Designing a small binder for an isochorismatase-like protein

How do you cover an oily patch that has acids along its edges? Leucine, isoleucine and proline offer surface to bury, but the glutamates and aspartates beside them need water or a polar partner. That is the problem at this site on an isochorismatase-like domain-containing protein from Pseudomonadota. All structures and binding effects here come from computation, and none has been measured.

The target: MNTLSDAAECLLLVVDVQQHIAQSIPNKVIKRVVKNTNLLMRAAGILNIPIILTERNPDTLGGTELSILSLIEPKNIFSKTHFSACKNKAIANAIDTAKRSQIVLTGTEAHVSILQTATDLLLRGYTVFVVEDSICARTLENYQNALSRLSRSGAIMTCAESVIFEWVEDSENSKFRKVQSLLN

The starting binder, a 70-residue miniprotein: RRFSRSMLERLAEYLQFRLQSGSDLEFVKRYLKRYLEAAANDDDDDDDDDDGDYYIVFDDDDREWRLKRR

Computed backbone of the complex, before any changes:
């Protein structure tokens, strides 16, 4: 059983990192999630890993946080009303069309959209990596409960730095210095 | 607070995308307002790469979001 993420098999799925959702989350918590998500997106760009981004009800909840928005082309941004991204036909089709067996999840909220999206992806046969330091919730209690449920459901609980080093694999990789500079 | 030119270009592109995706113009104007408010609350001043006096406008005739020089 392989529990390591693989740059050739991953898709980065960024879920609902939106202005009004961010306003309800403690500032230090959301800033860390935004920073680590930005880091993963920049590493994915260097390593040619596809990125899909979702927004829930953006007319109500606002658009994606600006530093994340600046790293994505609009064609890879999808609106949804369901908490699970997989319940939206266009998003489900985009994920399937990417031909990636591993999904790396970041975003908000851990116990809502992240939990329901990860559960649906697992049911569809994907390997799911949940990046603990790139997801959050309004309360620590909901965050901790979500981590426990995700782990028991068969998701691989990880952190942004582990994912990035797994993608590079080899310190002699020609792209290692570019990727390593993002971590400093 | 001012955005860099490159950030304004990305923002205008996003606003156009939202309009083309069916959002009412008033909602799209609200997106812009929210981004400007978020920038005003940021205590990190990193706008040294501002190449000029640009701002975002909506062109009513073309129904397009554009950058315009002050």
């Amino acid at each position: 059983m392989n529990t390591l993420s693989d740059a050739a098999e991953c898709l980065l799925l960024v879920v609902d990192v939106q202005q009004h959702i961010a306003q309800s989350i403690p500032n230090k918590v959301i800033k860390r999630v935004v920073k680590n998500t930005n880091l993963l997106m920049r590493a994915a760009g260097i390593l040619n890993i596809p990125i899909i981004l979702t927004e829930r009800n953006p007319d109500t909840l606002g658009g994606t946080e600006l530093s994340i928005l600046s790293l994505i082309e609009p064609k890879n941004i999808f609106s949804k009303t369901h908490f699970s991204a997989c319940k939206n036909k266009a998003i489900a089709n985009a994920i399937d069309t990417a031909k990636r067996s591993q999904i790396v999840l970041t975003g908000t909220e851990a116990h809502v959209s992240i939990l329901q999206t990860a559960t649906d992806l697992l049911l569809r046969g994907y390997t799911v990596f949940v990046v603990e330091d790139s997801i959050c919730a309004r309360t620590l209690e909901n965050y901790q409960n979500a981590l426990s449920r995700l782990s028991r459901s068969g998701a691989i609980m990880t952190c942004a730095e582990s994912v990035i080093f797994e993608w590079v694999e080899d310190s002699e990789n020609s792209k290692f210095r570019k990727v390593q500079s993002l971590l400093n | 607070r001012r955005f860099s030119r490159s950030m304004l270009e990305r923002l205008a592109e996003y606003l156009q995308f939202r309009l083309q995706s069916g959002s009412d113009l008033e909602f799209v104007k609200r997106y812009l307002k929210r981004y400007l408010e978020a920038a005003a609350n940021d205590d990190d001043d990193d706008d040294d790469d501002d190449d000029g006096d640009y701002y975002i406008v909506f062109d009513d005739d073309d129904r397009e979001w554009r950058l315009k020089r002050r």

The binder meets the site mainly with two helices. Each step mutates the parent sequence, meaning the best design so far, and is compared with it. Target residues are labelled as such, and the rest belong to the binder.

The first step, R1M, is predicted to be harmless. Neither arginine nor methionine makes steady contact from this loop position at the start of the chain. R10 picks up a hydrogen bond to the backbone of target S70, with no apparent benefit, and the parent sequence stands.

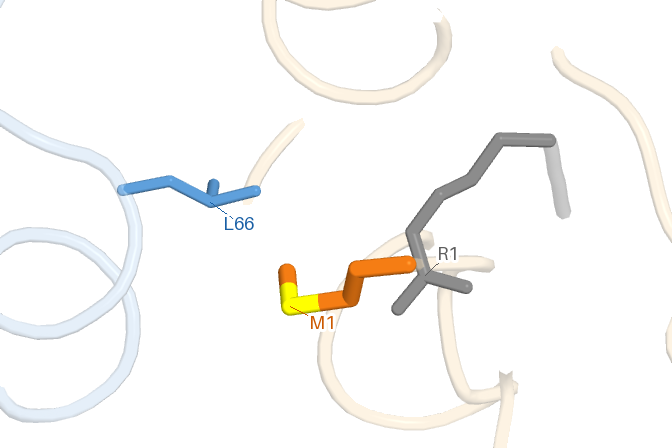
R1M near target L66, with the old binder laid onto the new pose, the old side chain in gray, the new one in orange and the target in blue. The close-ups each come from a single predicted structure, whose polar contacts are dashed; the description keeps to bonds found in a majority of the models.

With R10K/R18E/Y31R, computed binding goes down sharply, and the binder has no reliable placement. In the parent sequence, R10 rests on target S70 and R18 forms a salt bridge with target E55, both from the first helix. From the second, Y31 lies on target P58, G62 and G63 and hydrogen-bonds to target D59. Turning R18 into an acid plausibly swaps attraction for repulsion, though any of these mutations could contribute. The variant is dropped.

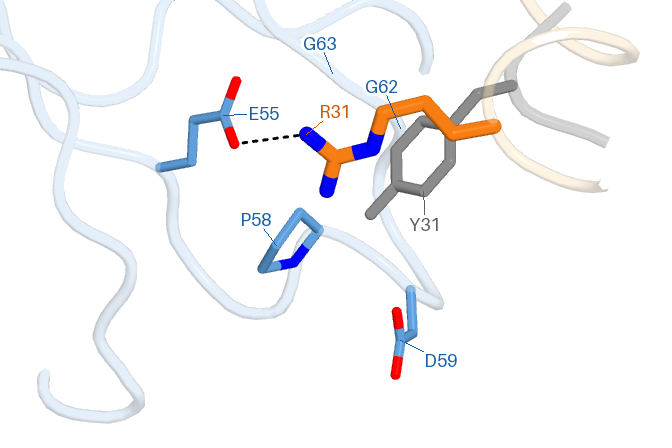
Y31R with target E55, P58, D59, G62 and G63.

E13M, in the first helix, is expected to make little difference. Methionine settles against target P74, which glutamate only grazes. An extra nonpolar contact here does not seem to be enough, and E13 stays.

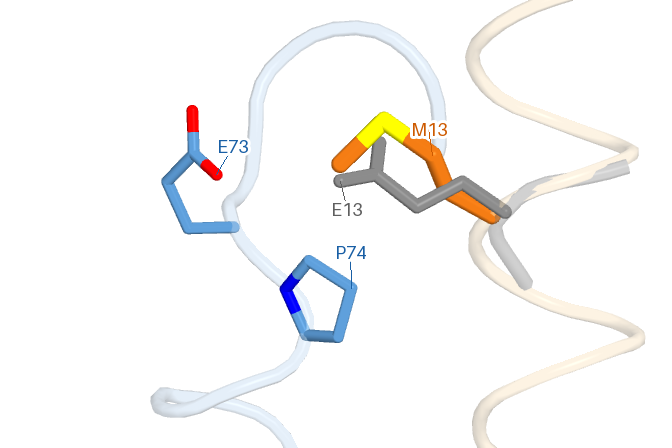
E13M beside target E73 and P74.

F27W is expected to hurt. Both rings lean on target D59 from the second helix, so the contacts do not explain the loss. Perhaps the larger ring is awkward next to a carboxylate that prefers water. The mutation is not kept.

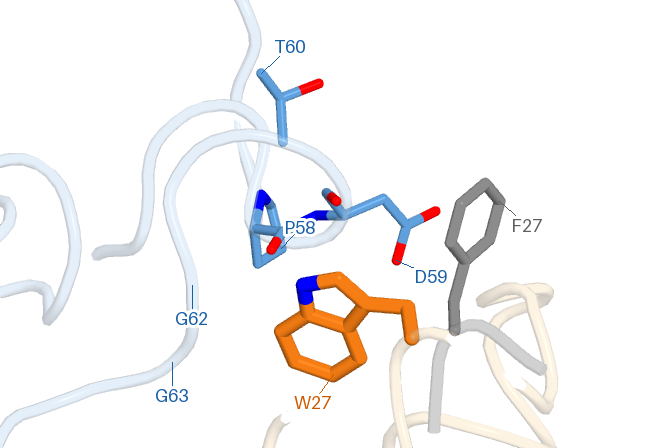
F27W with target P58, D59, T60, G62 and G63.

S23K is predicted to be harmful. In the loop between the helices, serine's hydrogen bond to target D59 becomes a salt bridge. That sounds attractive, but Y14, F17 and R34 lose their packing on target G63, I77 and Q19, respectively. Accommodating the long lysine may cost more than an exposed charge pair returns, and S23 remains.

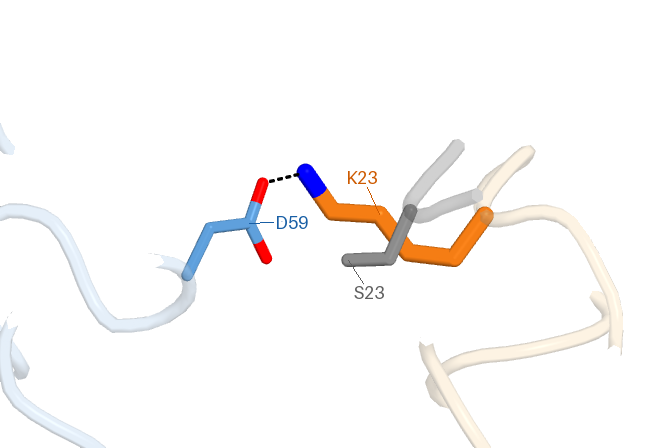
S23K next to target D59.

Computed binding falls steeply for R18K/F27H/Y35K, which yields no dependable pose and is discarded. The mutations alter the partners of target E55 and D59 and remove Y35, a second-helix ring lying across target Q19, G63, L66 and L69. Lysine is probably a poor cover for those leucines, but its share of the damage is unknown.

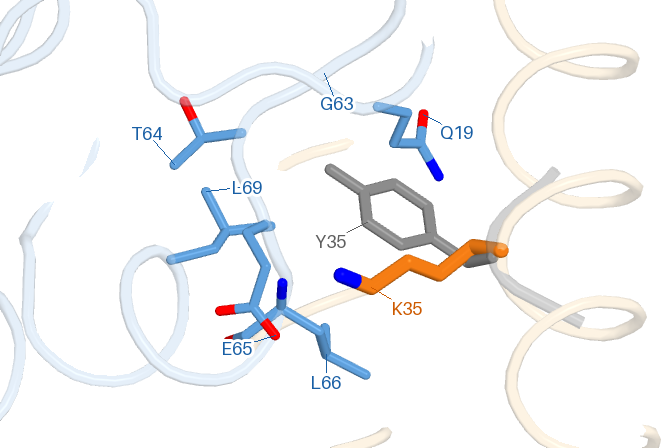
Y35K, laid onto the earlier design's pose, with target Q19, G63, T64, E65, L66 and L69.

D43K leaves computed binding about where it was. This loop aspartate only brushes target K31, and the lysine finds no lasting partner. Charge seems to matter little so far out on the rim, and the parent sequence is unchanged.

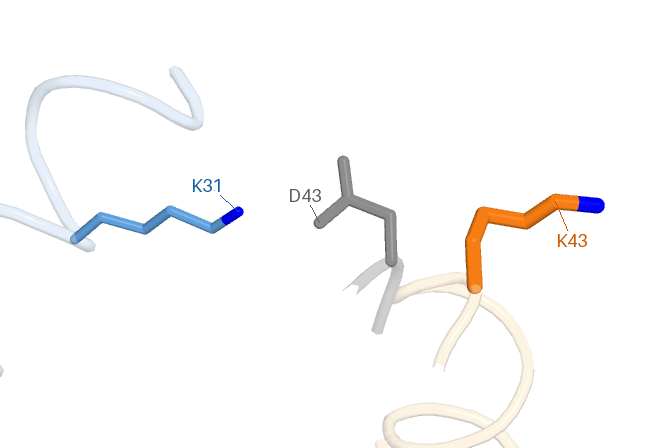
D43K near target K31.

Y14D is predicted to be very harmful, leaving no credible pose. From the first helix, Y14 packs against target G63, L69 and I77 and hydrogen-bonds to target E55. Aspartate likely fails on both fronts, being too short and polar to cover the oily surface while bringing negative charge toward an acid. Y14 stays.

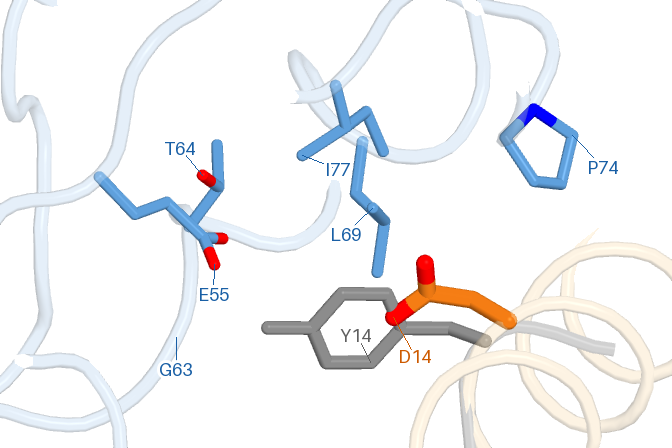
Y14D among target E55, G63, T64, L69, P74 and I77.

M7Q/L11I/F27A is expected to help, and becomes the parent sequence. In the first helix, I11 reaches target L66, where leucine had no steady contact. Q7 keeps methionine's contact with target L66 but gives up target S70. A27 largely withdraws from target D59, and Y31 now packs against that residue. Better coverage of the leucine and less crowding at the acid are both plausible, but no single mutation can take the credit.

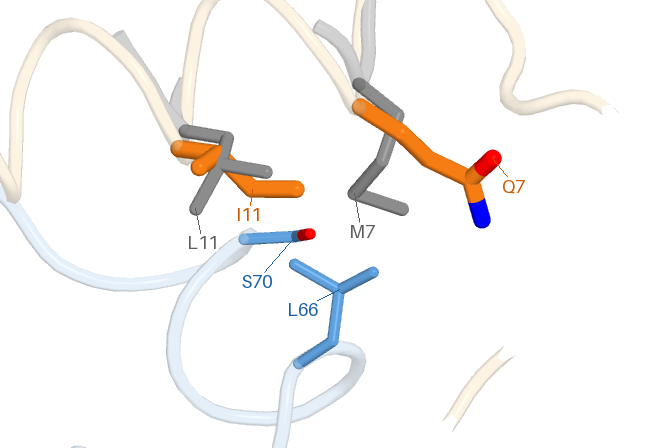
M7Q and L11I with target L66 and S70.

For R10Q/F17I/Y31L, computed binding goes down. Q10 still touches target S70 but lacks arginine's hydrogen bond to its backbone. I17, in the first helix, holds target P74 but loses phenylalanine's reach to target I77. L31 retains only target G62, shedding tyrosine's hydrogen bonds to target P58 and D59. The smaller side chains appear to leave a thinner interface, and none is carried forward.

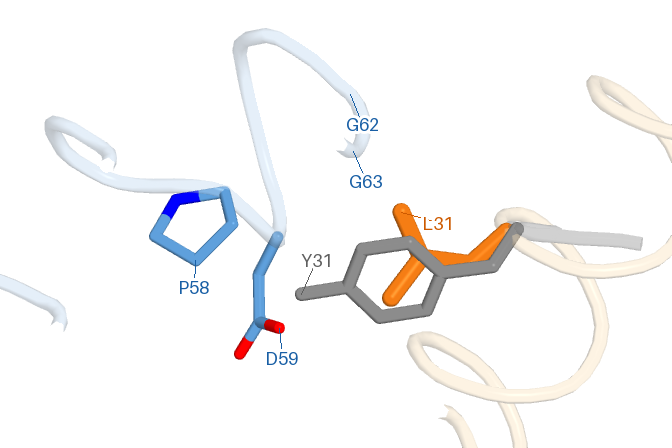
Y31L with target P58, D59, G62 and G63.

F17R is predicted to be helpful. Arginine keeps the contact with target P74 and trades target I77 for K75, a reminder that its long stem can pack as well as carry a charge. The whole binder also shifts: R1 forms a salt bridge with target E65, and F3 spreads onto target S67 and S70, while Y31 loses its bond to the backbone of target P58. The gain may owe as much to this new seating as to the arginine's own contacts. R17 joins the parent sequence.

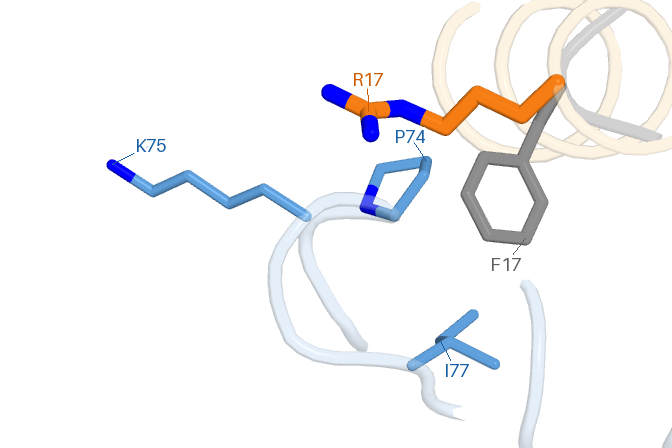
F17R with target P74, K75 and I77.

R1L/F3M/R10A is expected to hurt badly. L1 loses the salt bridge to target E65, and M3 hardly reaches target L66, where the loop phenylalanine covered target L66, S67 and S70. By now R10 bonds to the backbone of target S70, lies along target I72 and P74 and pairs with target E73, whereas alanine merely touches target S70. The pose moves, presumably because this end of the binder has lost its grip, and the variant is set aside.

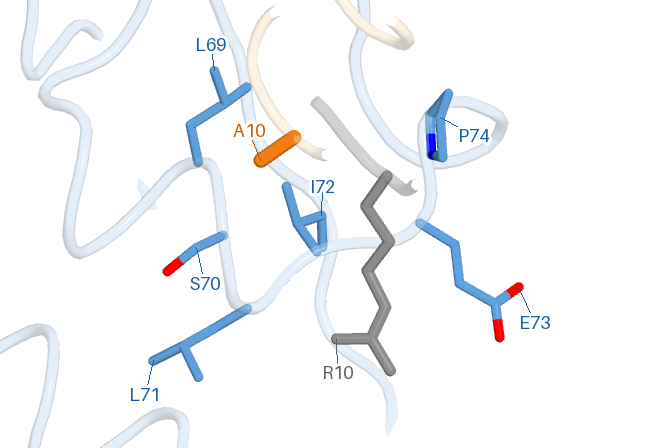
R10A with target L69, S70, L71, I72, E73 and P74.

Computed binding goes up with R1M/R34Y. M1 gives up the salt bridge to target E65 and rests on target S67. In the second helix, R34 has had no steady partner since the shift, while Y34 packs on target Q19 and Q23. Neighbouring Y35 gains contact with target Q19 and E65. It is tempting to credit the new ring, since R1M did little alone, but that was in a different pose. Both mutations enter the parent sequence.

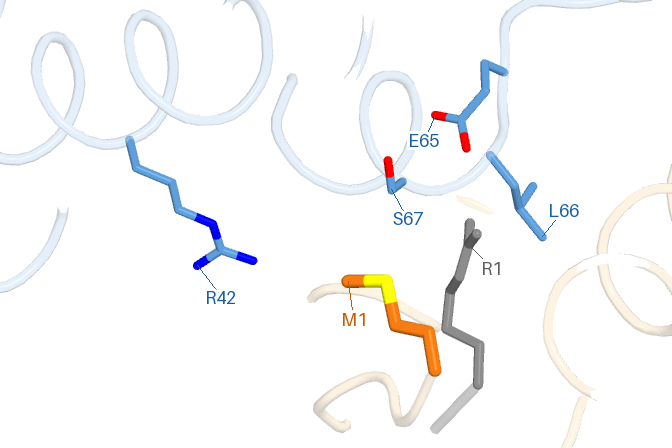
R1M with target R42, E65, L66 and S67.

E13F/Y31A/L32F is predicted to do serious harm. F13 keeps the contact with target P74 and removes a negative charge near target E73. But A31 loses tyrosine's packing on target G63, T64 and L66 and its bond to the backbone of target T64, and F32 makes no steady contact where leucine skimmed target L66. Losing the Y31 ring is a likely cause, although it is not tested alone. The parent sequence holds.

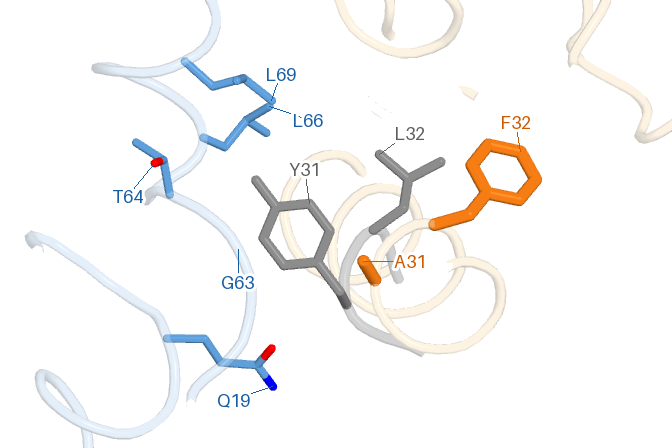
Y31A and L32F with target Q19, G63, T64, L66 and L69.

F3W/Y14F/L36D sends computed binding far down, and no convincing pose emerges. The mutations enlarge the ring on target L66, S67 and S70, remove the hydroxyl that bonds to target E55, and put an acid where L36, in the second helix, covers target L66. Charge against that leucine is probably costly, so the result says little about the hydroxyl alone. Nothing is kept.

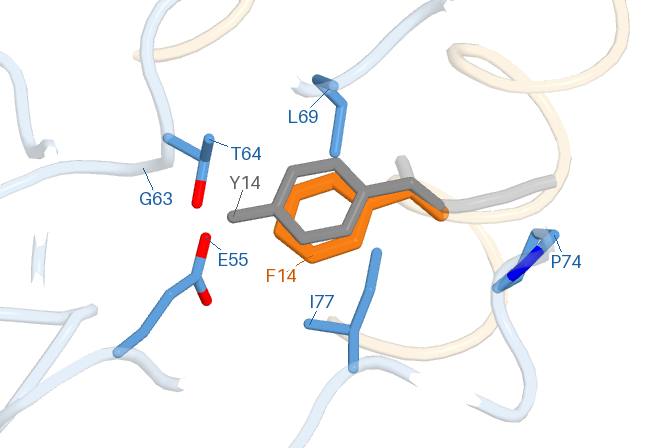
Y14F with target E55, G63, T64, L69, P74 and I77.

F3W/Y14V/Y35L is expected to hurt. W3 touches only target L66. V14 still packs on target L69, P74 and I77 but cannot hydrogen-bond to target E55, which pairs with R18 in a shifted pose. L35 covers target L66 and L69 but lets go of target Q19 and E65. Nonpolar replacements seem to preserve the oily contacts while sacrificing the polar ones around them, and the variant is passed over.

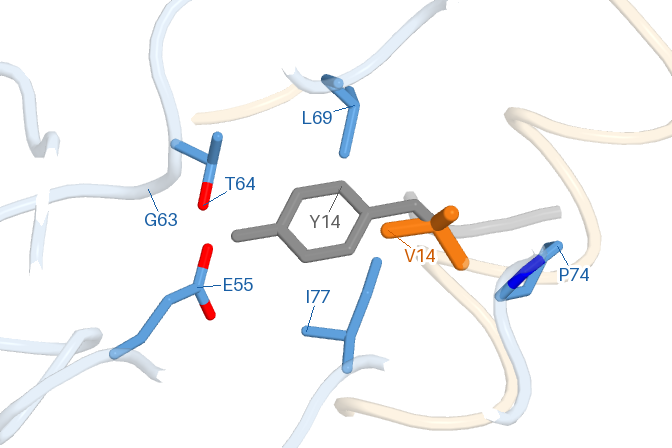
Y14V with target E55, G63, T64, L69, P74 and I77.

The best design carries R1M/M7Q/L11I/F17R/F27A/R34Y. It has a confidently modelled interface and is predicted to bind far better than the start.

Its sequence: MRFSRSQLERIAEYLQRRLQSGSDLEAVKRYLKYYLEAAANDDDDDDDDDDGDYYIVFDDDDREWRLKRR

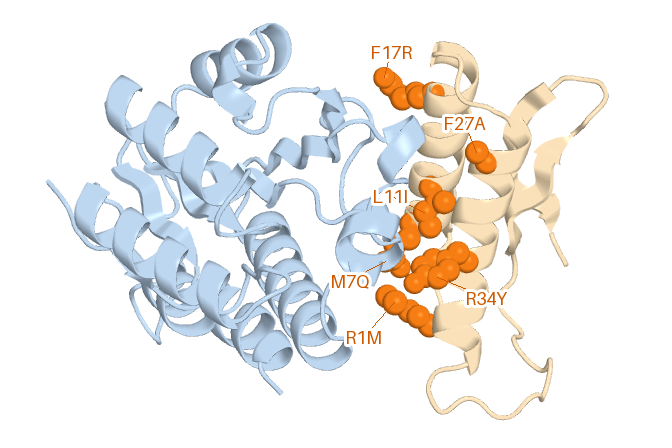
The whole final complex, with the target in pale blue, the binder in pale orange and side chains that differ from the start as orange spheres.

The predictions favor a binder that covers the target's oily residues and also meets the polar groups beside them. Y14 is the clearest case, with its ring on target L69, P74 and I77 and its hydroxyl on target E55. Target L66 is ringed by nonpolar and aromatic side chains at F3, I11, Y31, Y35 and L36, and Y34 extends the interface to target Q19 and Q23. Much of this picture rests on combined mutations, so individual contributions are uncertain.

At the edges, the favored design uses long arginines that can pack, with R10 pairing with target E73, R18 with target D59, and R17 lying on target P74 and K75. Small polar groups supply hydrogen bonds, from Q7 to target S70 and from S23 to target D59. The predictions argue against an acid at position 14, lysine at 23 and tryptophan at 27, and more tentatively against acids at 18 and 36 or trimming R10, Y31 and Y35.